Client: The target is an iron-sulfur cluster assembly accessory protein from Gammaproteobacteria, possibly one domain of it.

Its sequence is: MSFKITQQAARQIIQSAQEEDMQNLALRVAAKRKADGAIEYALGFDAPAGIDNISHQFEVQILIAPTSIDLLVGSVLDFAVPENETDPQFIFLNPNDPAFVPPGTD

The starting 88-residue minibinder is: GEIELKPNNHYLVSINLEDGKRIRLFSELTTKGRIPGHLIAFIDDLDDPEVVEKLREEVKKEIEKKLNVKVVEASAEDGILTFKIEKR

Modelled complex:
Amino acid sequence: MSFKITQQAARQIIQSAQEEDMQNLALRVAAKRKADGAIEYALGFDAPAGIDNISHQFEVQILIAPTSIDLLVGSVLDFAVPENETDPQFIFLNPNDPAFVPPGTD
Amino acid sequence: GEIELKPNNHYLVSINLEDGKRIRLFSELTTKGRIPGHLIAFIDDLDDPEVVEKLREEVKKEIEKKLNVKVVEASAEDGILTFKIEKR
């Protein structure tokens, strides 16, 4: 299993890159395990480095550094409205994260 | 390039350190959504608390300068720098 993004996440990433004038950059996805076992995630636009794991999904180039790969395997980046919220947000769906609560489950 | 701070935007802020290392700051997310006003950086392989504290303060100053914001909280734990920012 690899890291995946949804089409909704990809559309928002592309829109954000256009709004920030960062169309020439790729999406960097990073993760780090904290001492309590939970995972911290980060997103941003960045240039590729030679050691990056590079993939393409929905016309988005995705960069993952080697230290993040194992933490992100099997996870999905989505862009959706969380329960009890009104605005869509980027959401990490990672069953391997102790803080993860499956949404109404599929 | 110029970076505009917006509530729901994701940022890349590059900070060059004296040793030539570059630190990148990104929006902080959890499995339950975005943490508003938080920027994070991952700092691997820094075990010396004095070095980590100096780095945290250097990065804090650069955030305030580059984004024209106030850093109201700054922490360094588990190789993660976290900064809570507010508009000036």
């Amino acid at each position: 299993m690899s890291f995946k993004i949804t089409q909704q996440a990809a559309r928002q990433i592309i829109q954000s890159a256009q709004e920030e004038d960062m169309q020439n950059l790729a999406l960097r996805v990073a993760a780090k395990r904290k001492a309590d076992g939970a995972i911290e995630y980060a997103l941003g636009f960045d240039a590729p480095a030679g050691i990056d794991n590079i993939s393409h999904q929905f016309e988005v180039q995705i960069l993952i550094a080697p230290t993040s790969i194992d933490l992100l395997v099997g996870s999905v980046l989505d862009f959706a409205v969380p329960e009890n919220e009104t605005d869509p947000q980027f959401i990490f769906l990672n069953p391997n994260d102790p803080a993860f609560v499956p949404p109404g489950t599929d | 390039g110029e970076i505009e701070l917006k509530p729901n935007n994701h940022y890349l802020v590059s900070i060059n350190l004296e040793d030539g290392k570059r630190i990148r700051l990104f929006s902080e997310l959890t499995t339950k959504g975005r943490i508003p006003g938080h920027l994070i950086a991952f700092i691997d392989d820094l075990d010396d608390p004095e070095v980590v504290e100096k780095l945290r303060e250097e990065v804090k100053k650069e955030i305030e300068k580059k984004l024209n914001v106030k850093v109201v909280e700054a922490s360094a734990e588990d190789g993660i720098l976290t900064f809570k920012i507010e508009k000036r």

What is the site like?

Consultant: It lies mostly on target strands, with hydrophobic L43, F45, F90 and F92 alongside charged K32, E40 and D46. All structures and binding outcomes here are computer predictions, not measurements.

Client: The first trial makes L12→N and R24→Y in the binder. Loop residue L12 touches target F45 and D46, while strand residue R24 forms a salt bridge with that aspartate. Would this be a gain or a loss for binding?

Consultant: A predicted loss. No reliable pose emerges, so blaming the missing charge pair is only a guess.

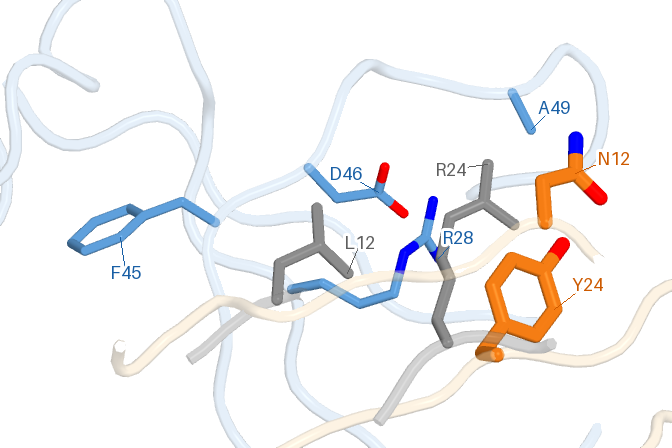
L12→N and R24→Y near target F45 and D46, with old side chains gray, new ones orange and target residues blue. Dashes in these pictures mark polar contacts in a single prediction; a bond that most other predictions lack is treated as absent in the text.

Client: Next are loop swaps N9→G and H10→L. N9 hydrogen-bonds to target E20, and H10 rests on target L43 and F90. Does this variant bind less well than the start?

Consultant: No, just as well, by prediction. G9 loses the hydrogen bond while L10 adds target F45, so the effects may cancel. Neither swap is kept.

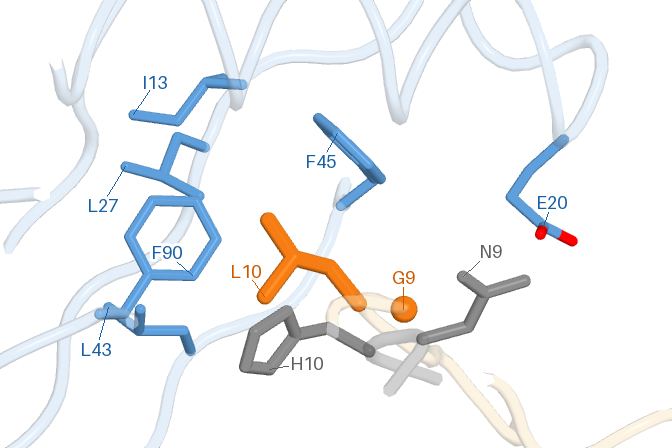
N9→G and H10→L near target E20, L43, F45 and F90.

Client: On the binder's strands, F26 covers target R28 and A42 through G44, and F42 covers target A30 through K32 and E40. Do F26→Y and F42→Y make a weaker or stronger partner?

Consultant: Weaker, the predictions suggest, and its placement is uncertain. The added hydroxyls may be costly to bury against these strands.

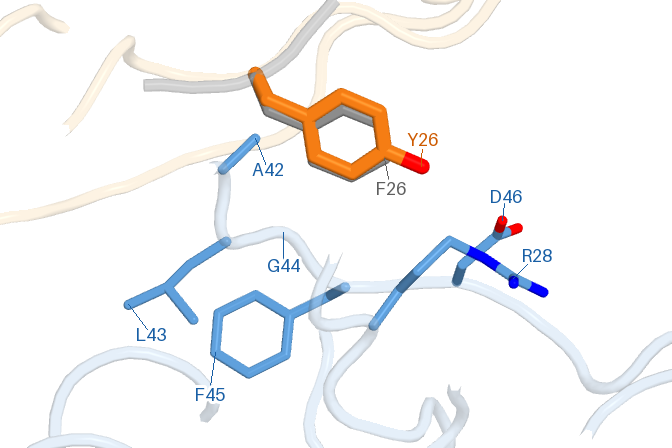
F26→Y near target R28, A42 and G44.

Client: Another trial pairs F42→L with T31→R. Loop residue T31 touches target Y41, F92, D97 and F100 and hydrogen-bonds to target A99's backbone. We are deciding what to keep, so should this bind worse than the start?

Consultant: Yes, it is expected to bind worse. There is no dependable pose to show whether the lost ring or the long arginine is responsible.

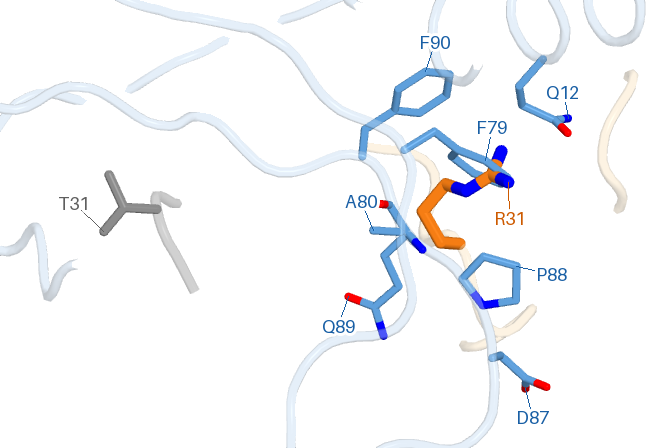
T31→R, laid onto the earlier design's pose, with target F79, Q89 and F90.

Client: Strand residue S27 only grazes target Y41 through L43, and loop residue I35 has no lasting contact. Do S27→I and I35→Y give a poorer binder?

Consultant: Yes, a poorer one, as modelled. Both add bulk, but the pose is unsettled and contacts cannot explain the result.

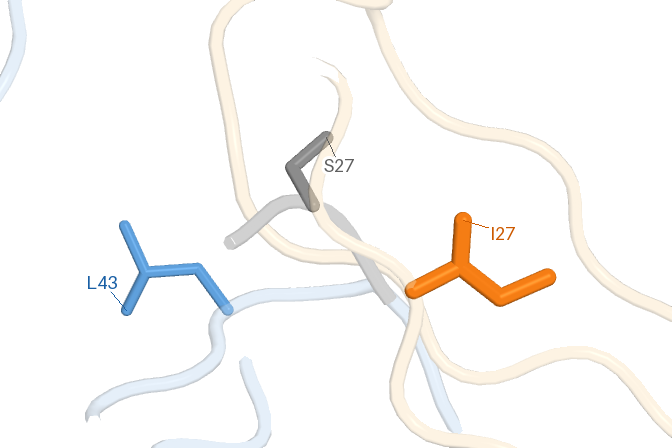
S27→I, laid onto the earlier design's pose, beside target L43.

Client: F26→E replaces the ring over target A42 through G44. With it comes D78→L, in a loop that touches target K34 and hydrogen-bonds to target A35's backbone. A gain or a loss?

Consultant: A computed loss, with no trustworthy pose. Trading aromatic packing for charge could hurt, as could removing a polar side chain. The start remains the best design so far.

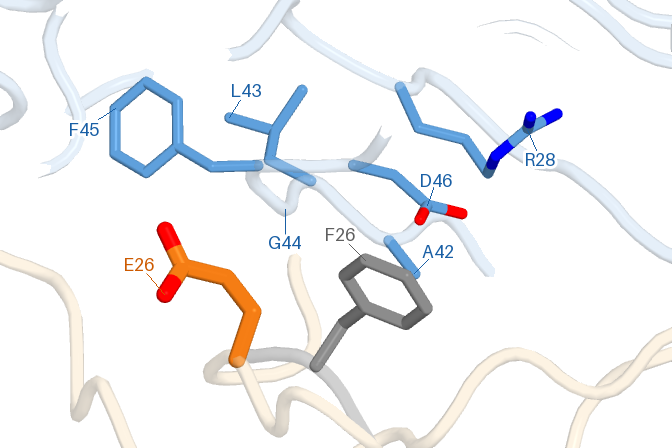
F26→E near target R28, L43 and D46.

Client: Now H10→L comes with L12→S, changing the loop that rests on target L43, F90, F45 and D46. Does this bind less well?

Consultant: No, it is predicted to bind far better, and both swaps carry forward. L10 packs against target L43, F45 and F90. S12 touches target M22 and F45 and hydrogen-bonds to the latter's backbone. Leucine plausibly suits the hydrophobic patch while serine secures the strand edge, though neither is tested alone.

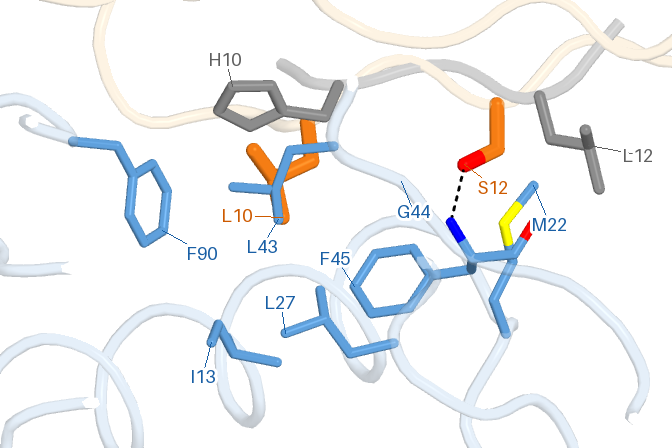
H10→L and L12→S near target M22, L43, F45 and F90.

Client: In that design, binder T31 touches target D97 and F100 and bonds to target A99, while nearby G33 brushes target Q89 through I91. Do T31→Y and G33→H make a weaker or stronger partner?

Consultant: Much weaker, it appears from the prediction. Y31 reaches target I91 through L93, but H33 makes little contact and binder R34 loses a backbone hydrogen bond with target F90. The larger residues may displace the loop.

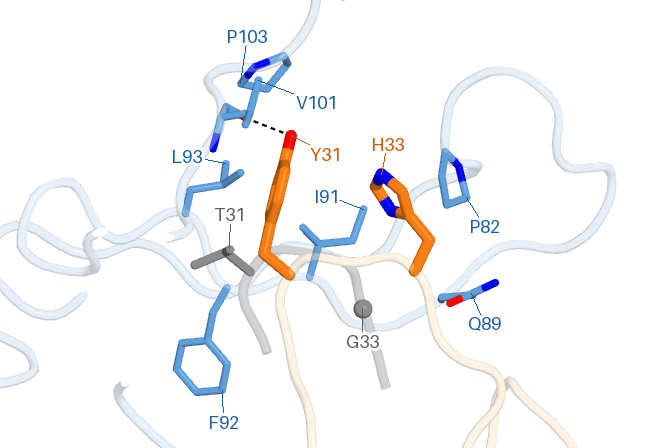
T31→Y and G33→H near target Q89, I91, F92 and L93.

Client: Then come S27→R and T31→K. S27 now pairs backbones with target L43, and T31 still holds target D97, A99 and F100. Should this bind worse than the best design so far?

Consultant: Yes, far worse is the expectation. R27 keeps the backbone bond, K31 touches only target A99, and binder L29 and R34 lose contacts with target F90. Two long cationic side chains may disturb the fit.

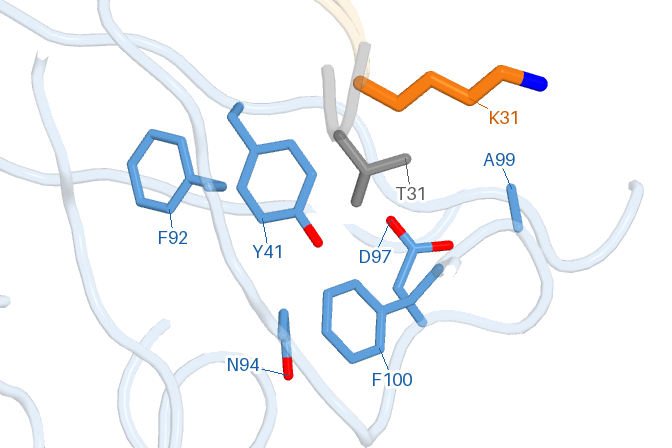
T31→K near target D97, A99 and F100.

Client: Loop residue R34 hydrogen-bonds through its backbone to target Q89 and F90, and strand residue I80 lies against target K32 and E40. Do R34→I and I80→N give a poorer binder?

Consultant: No, an equivalent one by prediction, so neither is kept. I34 trades hydrogen bonds for packing against target F90, while N80 gains hydrogen bonds to target K32 and E40. The exchanges may balance.

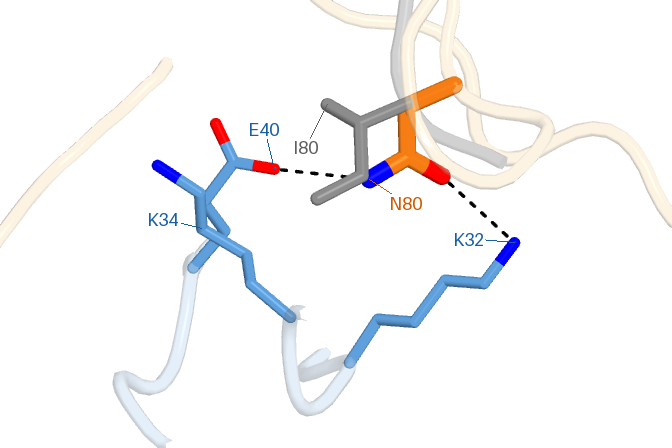
I80→N near target K32, K34 and E40.

Client: What about S12→A with E62→A? S12 touches target M22 and bonds to target F45, while helix residue E62 has no stable target contact. A gain or a loss?

Consultant: A predicted loss. A12 keeps the packing but loses the hydrogen bond. The missing hydroxyl is the likelier cause, although an effect on the binder's helix remains possible.

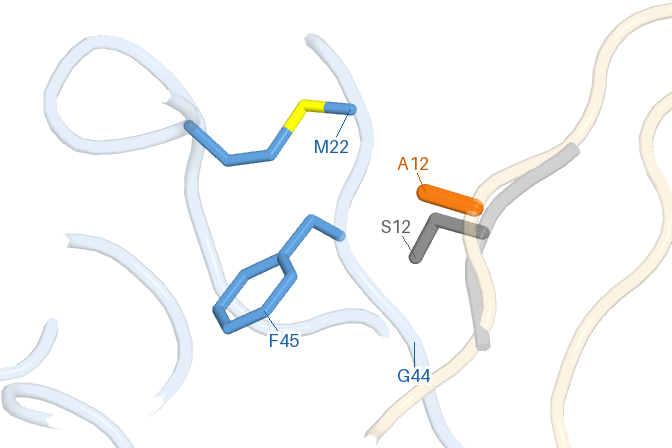
S12→A near target M22, G44 and F45.

Client: Loop residue L29 pairs backbones with target Y41 and touches target L43, F90 and F92. Strand residue T82 makes no consistent contact. With L29→I and T82→K, does the design bind less well?

Consultant: No, it binds better in the prediction, and both swaps stay. I29 keeps those contacts and adds target I91, K82 forms a salt bridge with target E40, and binder T30 pairs backbones with target F92. Packing, charge pairing or both may help, despite a lost salt bridge between binder D44 and target K32.

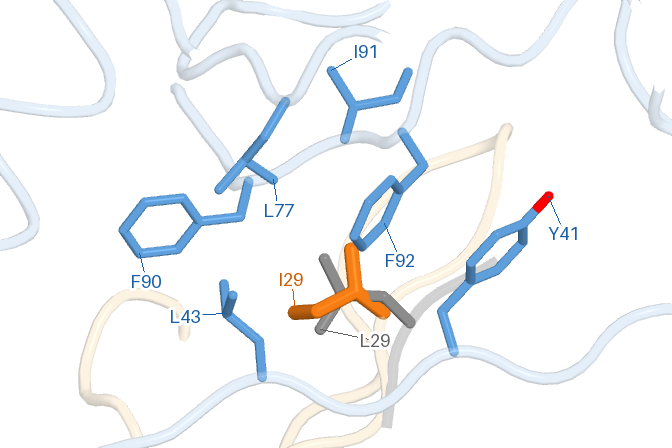
L29→I near target Y41, L43, F90, I91 and F92.

Client: L10→E and T30→L change the leucine on target L43, F45 and F90 and the threonine paired with target F92. Is that a weaker or stronger partner?

Consultant: Far weaker, as computed. E10 leaves the patch and only skims target M22, while L30 lands on target L43 through F45, suggesting a shifted binder. A carboxylate is probably costly to bury among those hydrophobic residues.

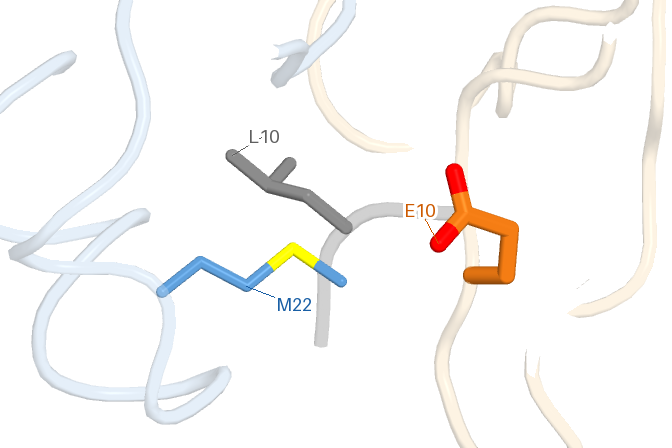
L10→E beside target M22, with the old binder laid onto the new pose.

Client: L10→A shortens that same leucine, and F42→Y alters the ring over target A30 through K32 and E40 through A42. Should this bind worse than the best design so far?

Consultant: Yes, it is predicted to be far worse. A10 hardly reaches the patch. Y42 hydrogen-bonds to the backbones of target A31 and E40 but packs less broadly. Those bonds apparently cannot repay the lost packing.

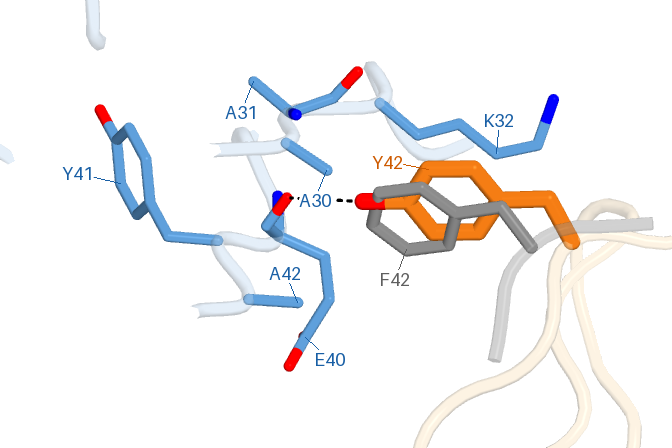
F42→Y near target A30, A31, K32 and E40.

Client: Now T31→K joins R34→L. T31 contacts target D97, A99 and F100, and R34's backbone bonds to target Q89 and F90. Is this a poorer binder?

Consultant: No, a better one, as modelled, and both swaps are kept. L34 settles against target L43 and F90, K31 makes only glancing contact, and binder K6 gains a salt bridge with target E19. Leucine's hydrophobic packing may be the benefit. T31→K also appears in a much poorer variant, so its own effect is unclear.

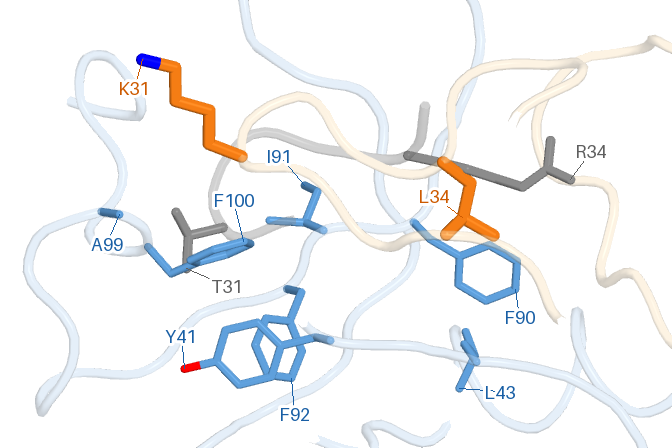
T31→K and R34→L near target L43, F90, A99 and F100.

Client: Binder L10 now touches target I13, L43, F45 and F90, and loop residue D45 forms a salt bridge with target K32. Would L10→V with D45→Q be a gain or a loss?

Consultant: Neither, by prediction, so the best design so far stands. V10 still covers target L43, F45 and F90, while Q45 loses the bridge. Valine seems large enough here, and that charge pair may be dispensable.

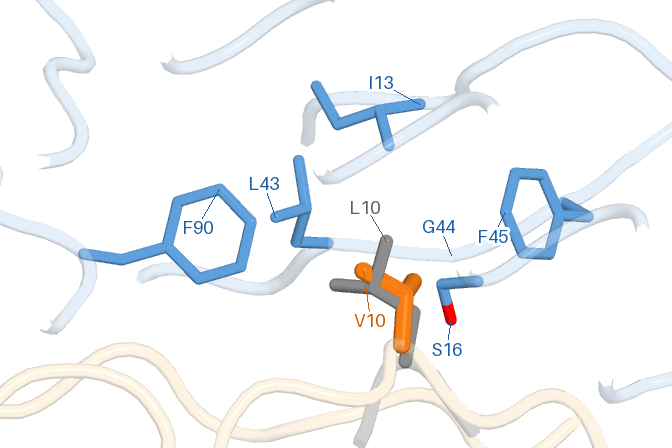
L10→V near target I13, L43, F45 and F90.

Client: K6→E reverses the loop charge paired with target E19, and S12→H enlarges the residue on target M22 and F45. Does this bind less well?

Consultant: Yes, less well, the predictions say. E6 loses the salt bridge, while H12 keeps a hydrogen bond to target F45's backbone and adds target L25. Charge repulsion is a plausible cause, though histidine's bulk may contribute.

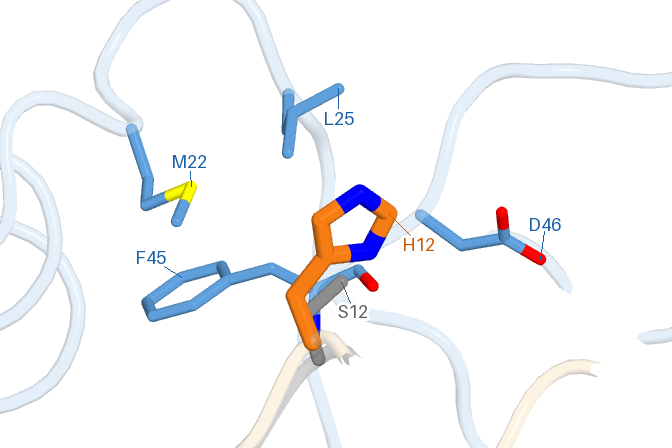
S12→H near target M22, L25 and F45.

Client: Which design is best overall?

Consultant: The one carrying H10→L, L12→S, L29→I, T31→K, R34→L and T82→K. It is predicted to bind far better than the start, with a confidently modelled interface.

Its sequence is: GEIELKPNNLYSVSINLEDGKRIRLFSEITKKGLIPGHLIAFIDDLDDPEVVEKLREEVKKEIEKKLNVKVVEASAEDGILKFKIEKR

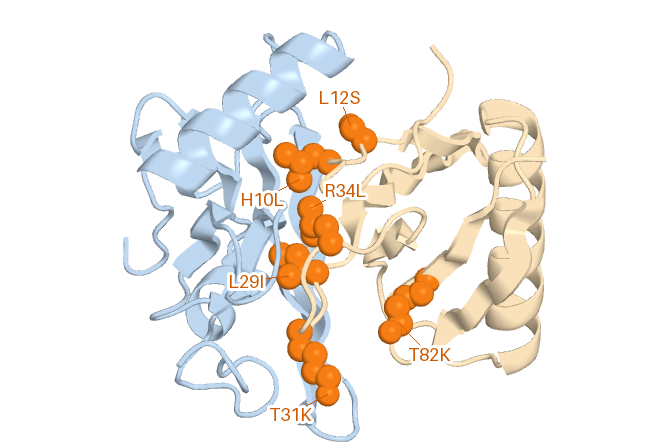
The whole final complex, with the target pale blue, the binder pale orange and side chains that differ from the start as orange spheres.

Client: So what does this target want from a binder?

Consultant: The predictions favor aliphatic side chains over target L43, F45, F90 and F92: leucine or valine at binder position 10, isoleucine at 29 and leucine at 34. They favor a small hydrogen-bonding serine at 12 against target F45, and backbone pairing from binder 27 and 29 to target L43 and Y41. Phenylalanines at binder 26 and 42 cover the target's strands. Around these, binder K6, R24 and K82 meet target E19, D46 and E40, respectively.

Because the swaps come in pairs, individual preferences remain inferences. Still, the predictions argue against charge or a tiny side chain at binder 10, losing the hydrogen bond at 12, enlarging 27, replacing either phenylalanine, even with tyrosine, and removing the positive charges that face the target's acidic residues.